A helical leucine lay at the heart of the binding site, where the starting antibody Fv met both its side chain and its backbone. The target was a tetratricopeptide repeat-containing protein from Picrophilus torridus. All structures and binding effects described here were computed, and none was measured.

Target sequence: MNMYEILTNFEMSILMGDVDRSYKILDNAKEHYLKRGRDNNVAFIDNIIKFLQSELNAQELENELLQKKYRRLLLDDVSDYEDYIKSLVYYLEYSVSRYNIRYPYFDSKRANDVI

Starting Fv, numbered sequentially along each chain: VH: QVQLQQSGPGLVKPSGTLSLTCAVSGASISNFDFWSWVRQSPGRGLEWIGGIYYDGGAHYSPSLKSRVTMSVDQPKNQFSLHLTSVTAADTAVYYCARLFPALDYWGQGTLVTVSS VL: DIQLTQSPSSLSVSVGDRVTITCRASQAINPALAWYQQKPGKAPKLLLYAVRILASGVPSRFSGSGSGTDFTLTISSLQPEDFATYYCQHIQNGVFFGGGTKVEIK

That leucine, target Leu15, formed a nonpolar patch with Met12 and Met16. The heavy chain also reached target Glu5, Asn9, Asp18 and Arg21, while the light chain covered Tyr90, Tyr91 and Tyr94 and paired with Asp83. Each trial was compared with the reference, the best design up to that point.

In the first trial, heavy-chain H59N + light-chain N30G + P31A was disfavored by the calculation. In CDR-H2, His59 had packed against target Met16 and hydrogen-bonded to Asp18, whereas Asn59 only grazed Met16. In CDR-L1, Gly30 loosened the contact with target Tyr94, and Ala31 kept Tyr90 but lost Tyr91. The smaller side chains probably left too little surface against the target.

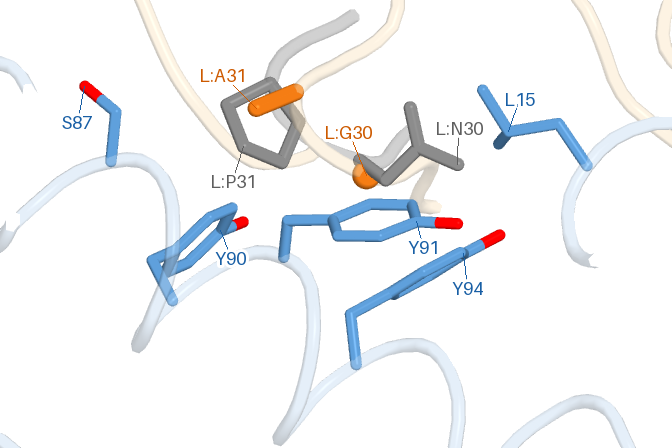
Light-chain P31A and N30G near target Tyr90, Tyr91 and Tyr94, with old side chains gray, new ones orange and target residues blue. Each close-up shows one of several predicted models, with close polar atoms joined by dashes; only those that persist from model to model count as bonds in the text.

Heavy-chain F34L + H59N + P101F made no appreciable difference. Phe101 in CDR-H3 extended from target Thr8 to Glu11, Met12 and Leu15, and this time Asn59 kept the hydrogen bond to Asp18. However, Leu34 gave up target Met12 and light-chain Arg52 lost its salt bridge to Asp83, so gains and losses may have cancelled.

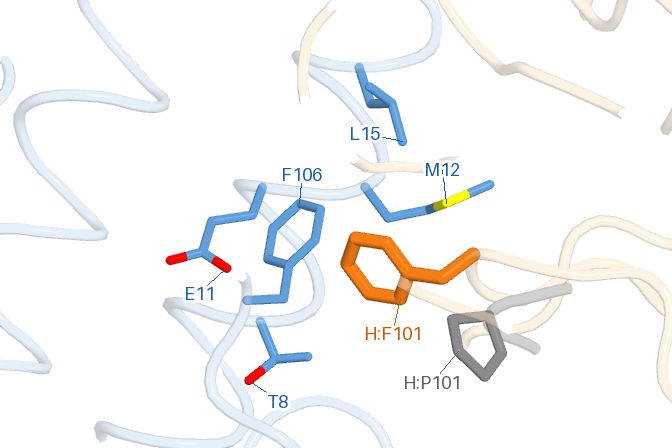
Heavy-chain P101F near target Thr8, Glu11, Met12 and Leu15, with the old binder laid onto the new pose.

Light-chain A28M + R52H also left the prediction about level. His52 in CDR-L2 replaced the salt bridge to target Asp83 with a hydrogen bond and packing, while Met28 merely brushed Tyr90 and Tyr94. A neutral polar partner for this carboxylate therefore seemed tolerable.

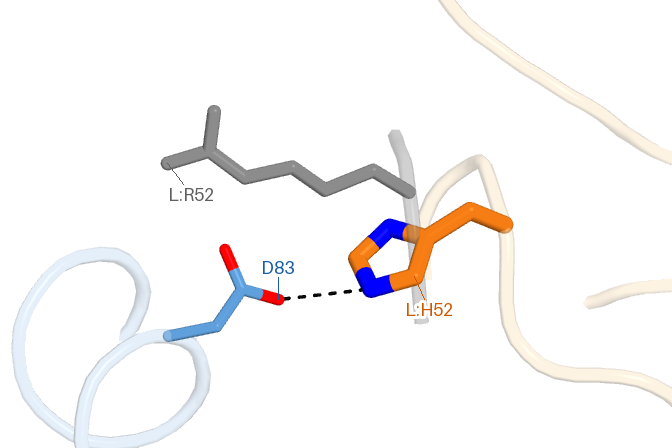
Light-chain R52H beside target Asp83.

Heavy-chain F32W + H59Y was disfavored. Trp32 in CDR-H1 retained target Met1 and Asn9, adding Ile25 and a backbone hydrogen bond to Asn9. Tyr59 preserved the histidine's contacts and also hydrogen-bonded to target Arg21. These richer contacts did not explain the outcome.

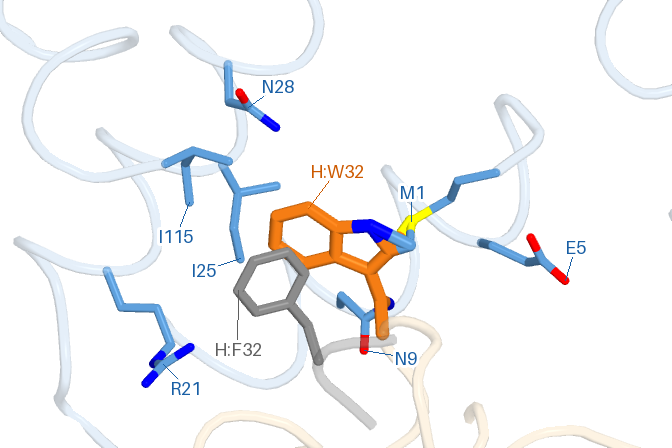
Heavy-chain F32W near target Met1, Asn9 and Ile25.

For heavy-chain H59V + L99F + light-chain I29K, the calculation was unfavorable. Val59, which has no polar side-chain group, lost both target Met16 and Asp18, a plausible cost. Phe99 reached only target Met12, as leucine had. Lys29 made no steady contact, and neighboring light-chain Asn30 let go of target Tyr94.

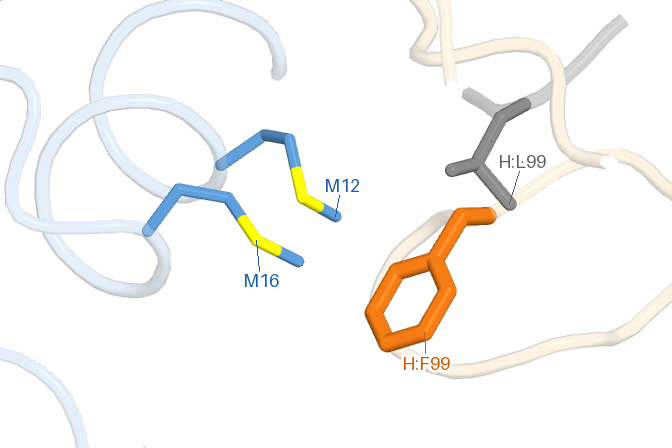
Heavy-chain L99F near target Met12 and Met16.

Light-chain L54H + N93F was essentially neutral. Position 54 stayed clear of the target. Phe93 in CDR-L3 kept the main-chain hydrogen bond to target Leu15 and added packing on Met16, Gly17 and Tyr99, but light-chain Gln92 lost target Arg98. The original design remained the reference.

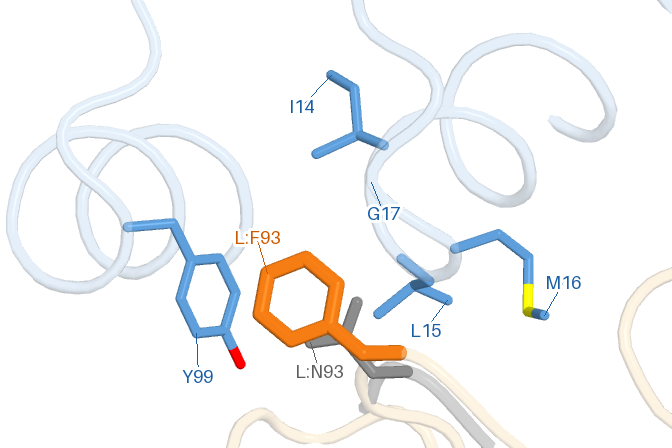
Light-chain N93F near target Leu15, Met16, Gly17 and Tyr99.

Heavy-chain F32D + F100R was favored by the calculation and became the reference. Asp32 exchanged target Met1 for Ile25 while staying on Asn9. Arg100 gave up target Tyr4, kept Glu5, Thr8 and Asn9, and hydrogen-bonded to Thr8. Beside it, Pro101 moved from target Thr8 onto Glu11, Met12 and Leu15. This polar, acidic stretch of helix may suit arginine better than phenylalanine, although neither change was tested alone.

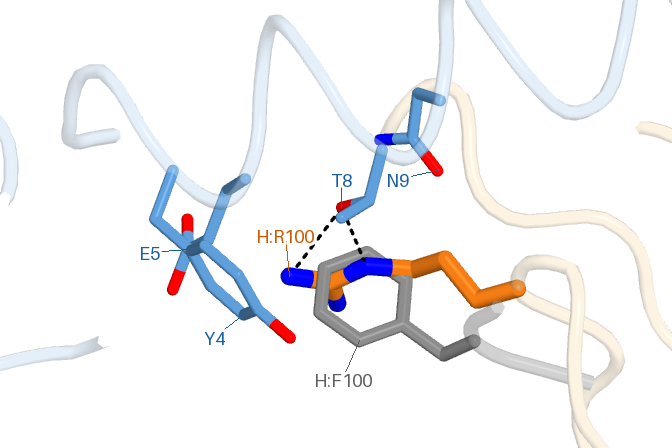
Heavy-chain F100R near target Tyr4, Glu5, Thr8 and Asn9.

Heavy-chain D33Q + Y53D was strongly disfavored. In the reference, Asp33 hydrogen-bonded to target Asn9 and Tyr53 lay against Arg21. The variant could not be placed on the target with confidence, so its contacts offered no explanation.

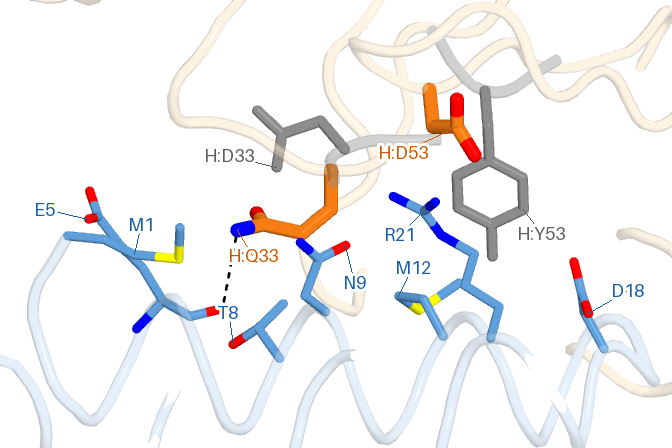
Heavy-chain Y53D and D33Q near target Asn9, Asp18 and Arg21.

With heavy-chain D32F + R100N, the calculation preferred the reference. The restored Phe32 returned to target Met1 and Asn9, and the shorter Asn100 packed only on Thr8. Heavy-chain Asp33 lost its hydrogen bond to target Asn9, and Pro101 withdrew from Glu11 and Leu15. Polarity alone at position 100 appeared insufficient, so arginine's length or charge may have mattered.

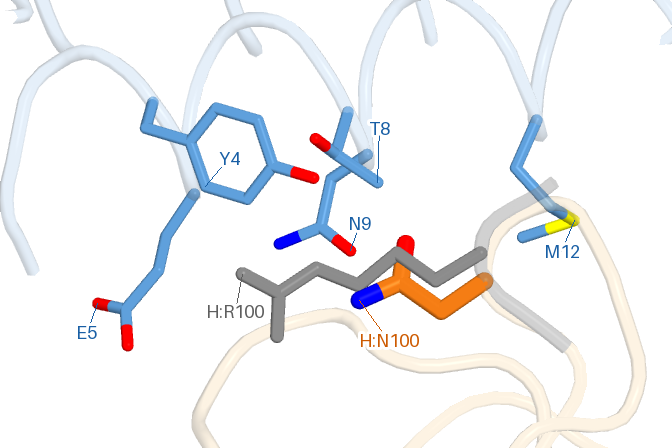
Heavy-chain R100N near target Glu5, Thr8 and Asn9.

Light-chain I53F + Q92L + N93W was disfavored by a wide margin, and the pose shifted. Phe53 moved from target Tyr84 to the loop residues Asp77 and Val78, while Leu92 traded Tyr94 and Arg98 for Glu11 and Tyr91. Trp93 met target Tyr91 and Tyr94 but lost the main-chain bond to Leu15, and heavy-chain Asp32 and Asp33 left Asn9. Because phenylalanine had been tolerated at position 93, an aromatic ring there was not in itself a sufficient explanation.

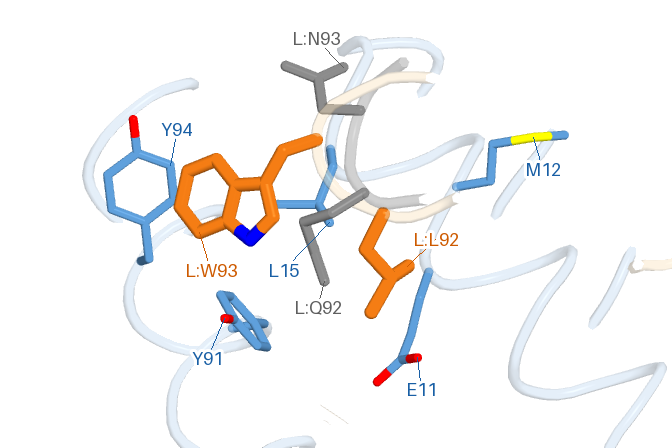
Light-chain Q92L and N93W near target Glu11, Leu15, Tyr91 and Tyr94, with the old binder laid onto the new pose.

Heavy-chain Y53L + light-chain I29E + N30W was disfavored. Leu53 still packed on target Arg21, Glu29 made no steady contact, and Trp30 spread from Tyr94 to Leu15 and Tyr91. Heavy-chain Asp32 and Arg100 gained salt bridges to target Arg21 and Glu5, respectively. Heavy-chain His59 lost target Met16, however, and Arg100 lost its bond to Thr8. This mixed exchange pointed to no single cause.

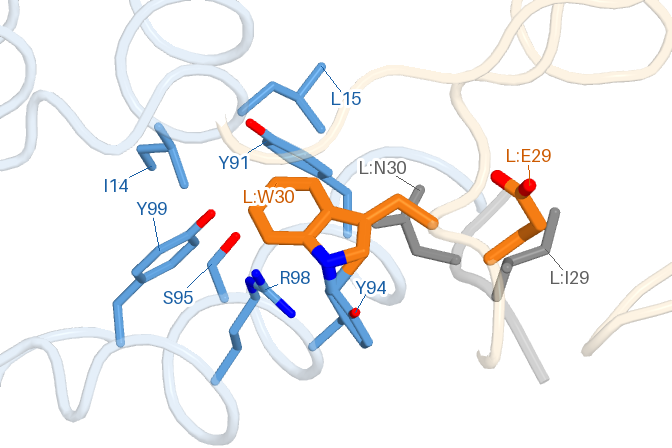
Light-chain N30W and I29E near target Leu15, Tyr91 and Tyr94.

Heavy-chain L99G + light-chain N30S + I91V + N93G was favored and was carried forward. Gly99 nearly released target Met12, and Val91 kept Met12 and Leu15 but not Met16. Ser30, however, packed on target Tyr90 and Tyr91 as well as Tyr94. Gly93 retained the main-chain bond to target Leu15 and formed a backbone hydrogen bond to Tyr99. Heavy-chain Arg100 switched its hydrogen bond from target Thr8 to Asn9. Together, the smaller residues may have let the loops settle closer to the helices.

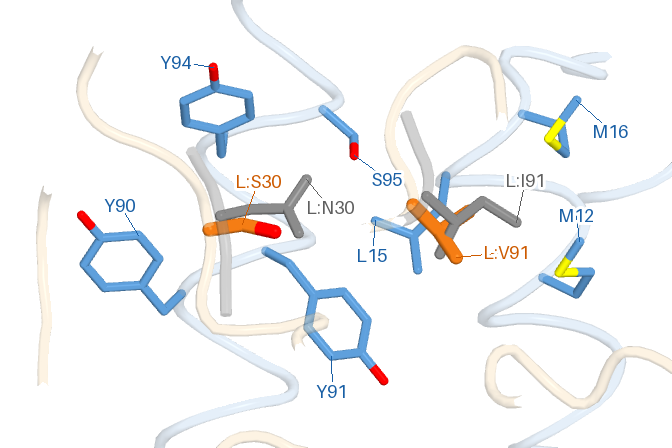
Light-chain N30S and I91V near target Met12, Leu15, Tyr90, Tyr91 and Tyr94.

Heavy-chain H59D + light-chain A28W + I29Q + A50L was heavily disfavored. Asp59 put a carboxylate beside target Asp18, replacing a hydrogen bond with probable repulsion. Trp28 traded a backbone hydrogen bond to target Tyr94 for packing on Tyr90 and Tyr94, and Gln29 had no steady contact. Leu50 reached target Tyr84 and Tyr91, but the added packing evidently did not compensate.

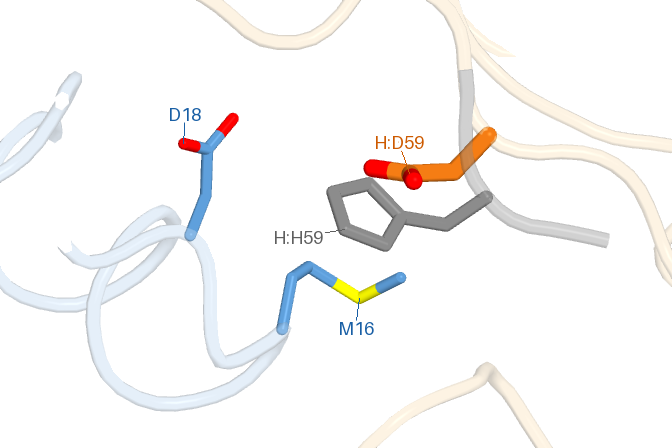
Heavy-chain H59D beside target Met16 and Asp18.

For heavy-chain D33F + Y53I + Y54F + light-chain R52K, the calculation was likewise strongly unfavorable. Ile53 stayed on target Arg21, Phe54 remained peripheral, and Lys52 preserved the salt bridge to Asp83, though not the packing. Phe33 could not reproduce the aspartate's hydrogen bond to target Asn9, and heavy-chain Arg100 also lost its bond to that residue. The weakened polar network was a likely contributor.

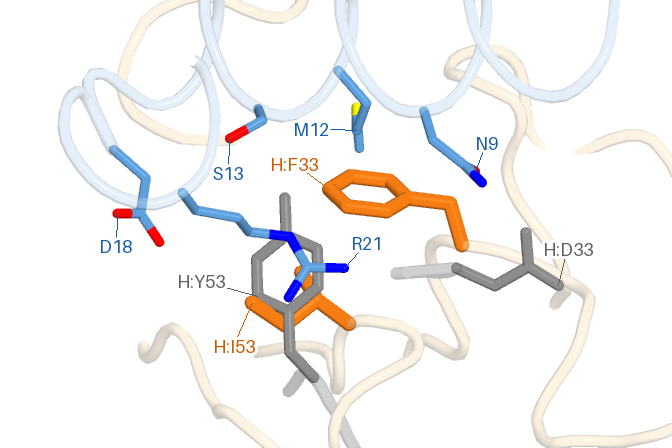
Heavy-chain Y53I and D33F near target Asn9, Asp18 and Arg21.

Heavy-chain N31G + A102S + L103F was favored and became the reference. Gly31 dropped the contact with target Met1, and positions 102 and 103 made no steady contact before or after. Heavy-chain Asp33 even came close to the like-charged target Glu5. The contacts did not account for the gain, which may have reflected loop conformation.

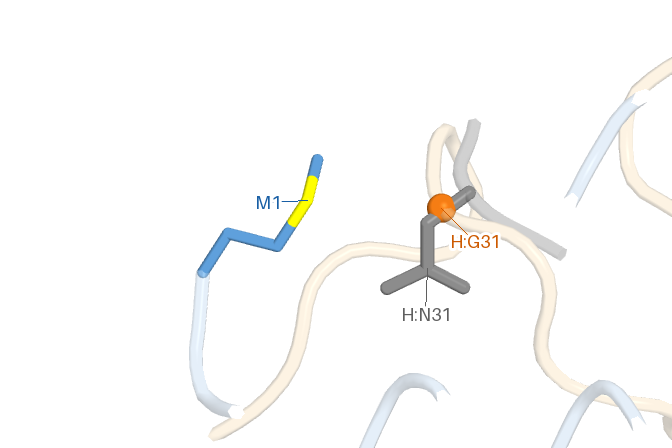
Heavy-chain N31G near target Met1.

This design was the best overall, strongly favored over the start and with a confidently predicted interface. It carried heavy-chain N31G + F32D + L99G + F100R + A102S + L103F and light-chain N30S + I91V + N93G.

Final sequence: VH: QVQLQQSGPGLVKPSGTLSLTCAVSGASISGDDFWSWVRQSPGRGLEWIGGIYYDGGAHYSPSLKSRVTMSVDQPKNQFSLHLTSVTAADTAVYYCARGRPSFDYWGQGTLVTVSS VL: DIQLTQSPSSLSVSVGDRVTITCRASQAISPALAWYQQKPGKAPKLLLYAVRILASGVPSRFSGSGSGTDFTLTISSLQPEDFATYYCQHVQGGVFFGGGTKVEIK

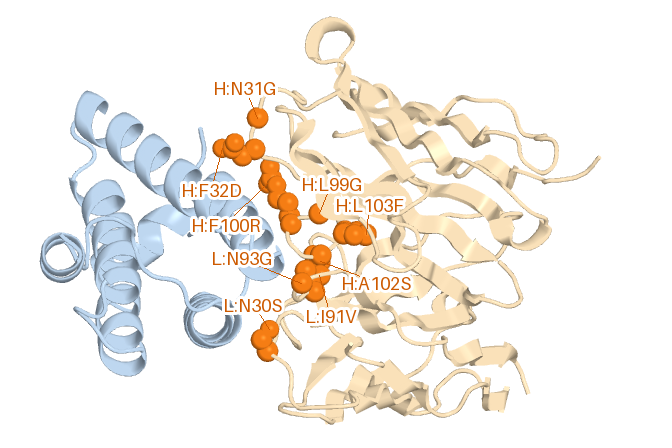
The final complex, with the target pale blue, the binder pale orange and side chains differing from the start as orange spheres.

Because changes were always made in groups, the lessons for single positions remain inferences. The predictions favored compact nonpolar residues, such as heavy-chain Pro101 and light-chain Ala32 and Val91, over target Met12 and Leu15. They favored small residues at light-chain positions 30, 31 and 93, packing on target Tyr90, Tyr91 and Tyr94 or offering backbone hydrogen bonds to Leu15 and Tyr99.

Around this core, the predictions favored complementary polar groups. On the heavy chain, these were Arg100 for target Glu5 and Asn9, a hydrogen-bond donor such as His59 for Asp18, and Asp55 with Tyr53 for Arg21. On the light chain, a basic or hydrogen-bonding residue at position 52 suited target Asp83. The predictions argued against placing an acid beside target Asp18, replacing heavy-chain Asp33 or Tyr53, and adding bulk merely to gain contacts.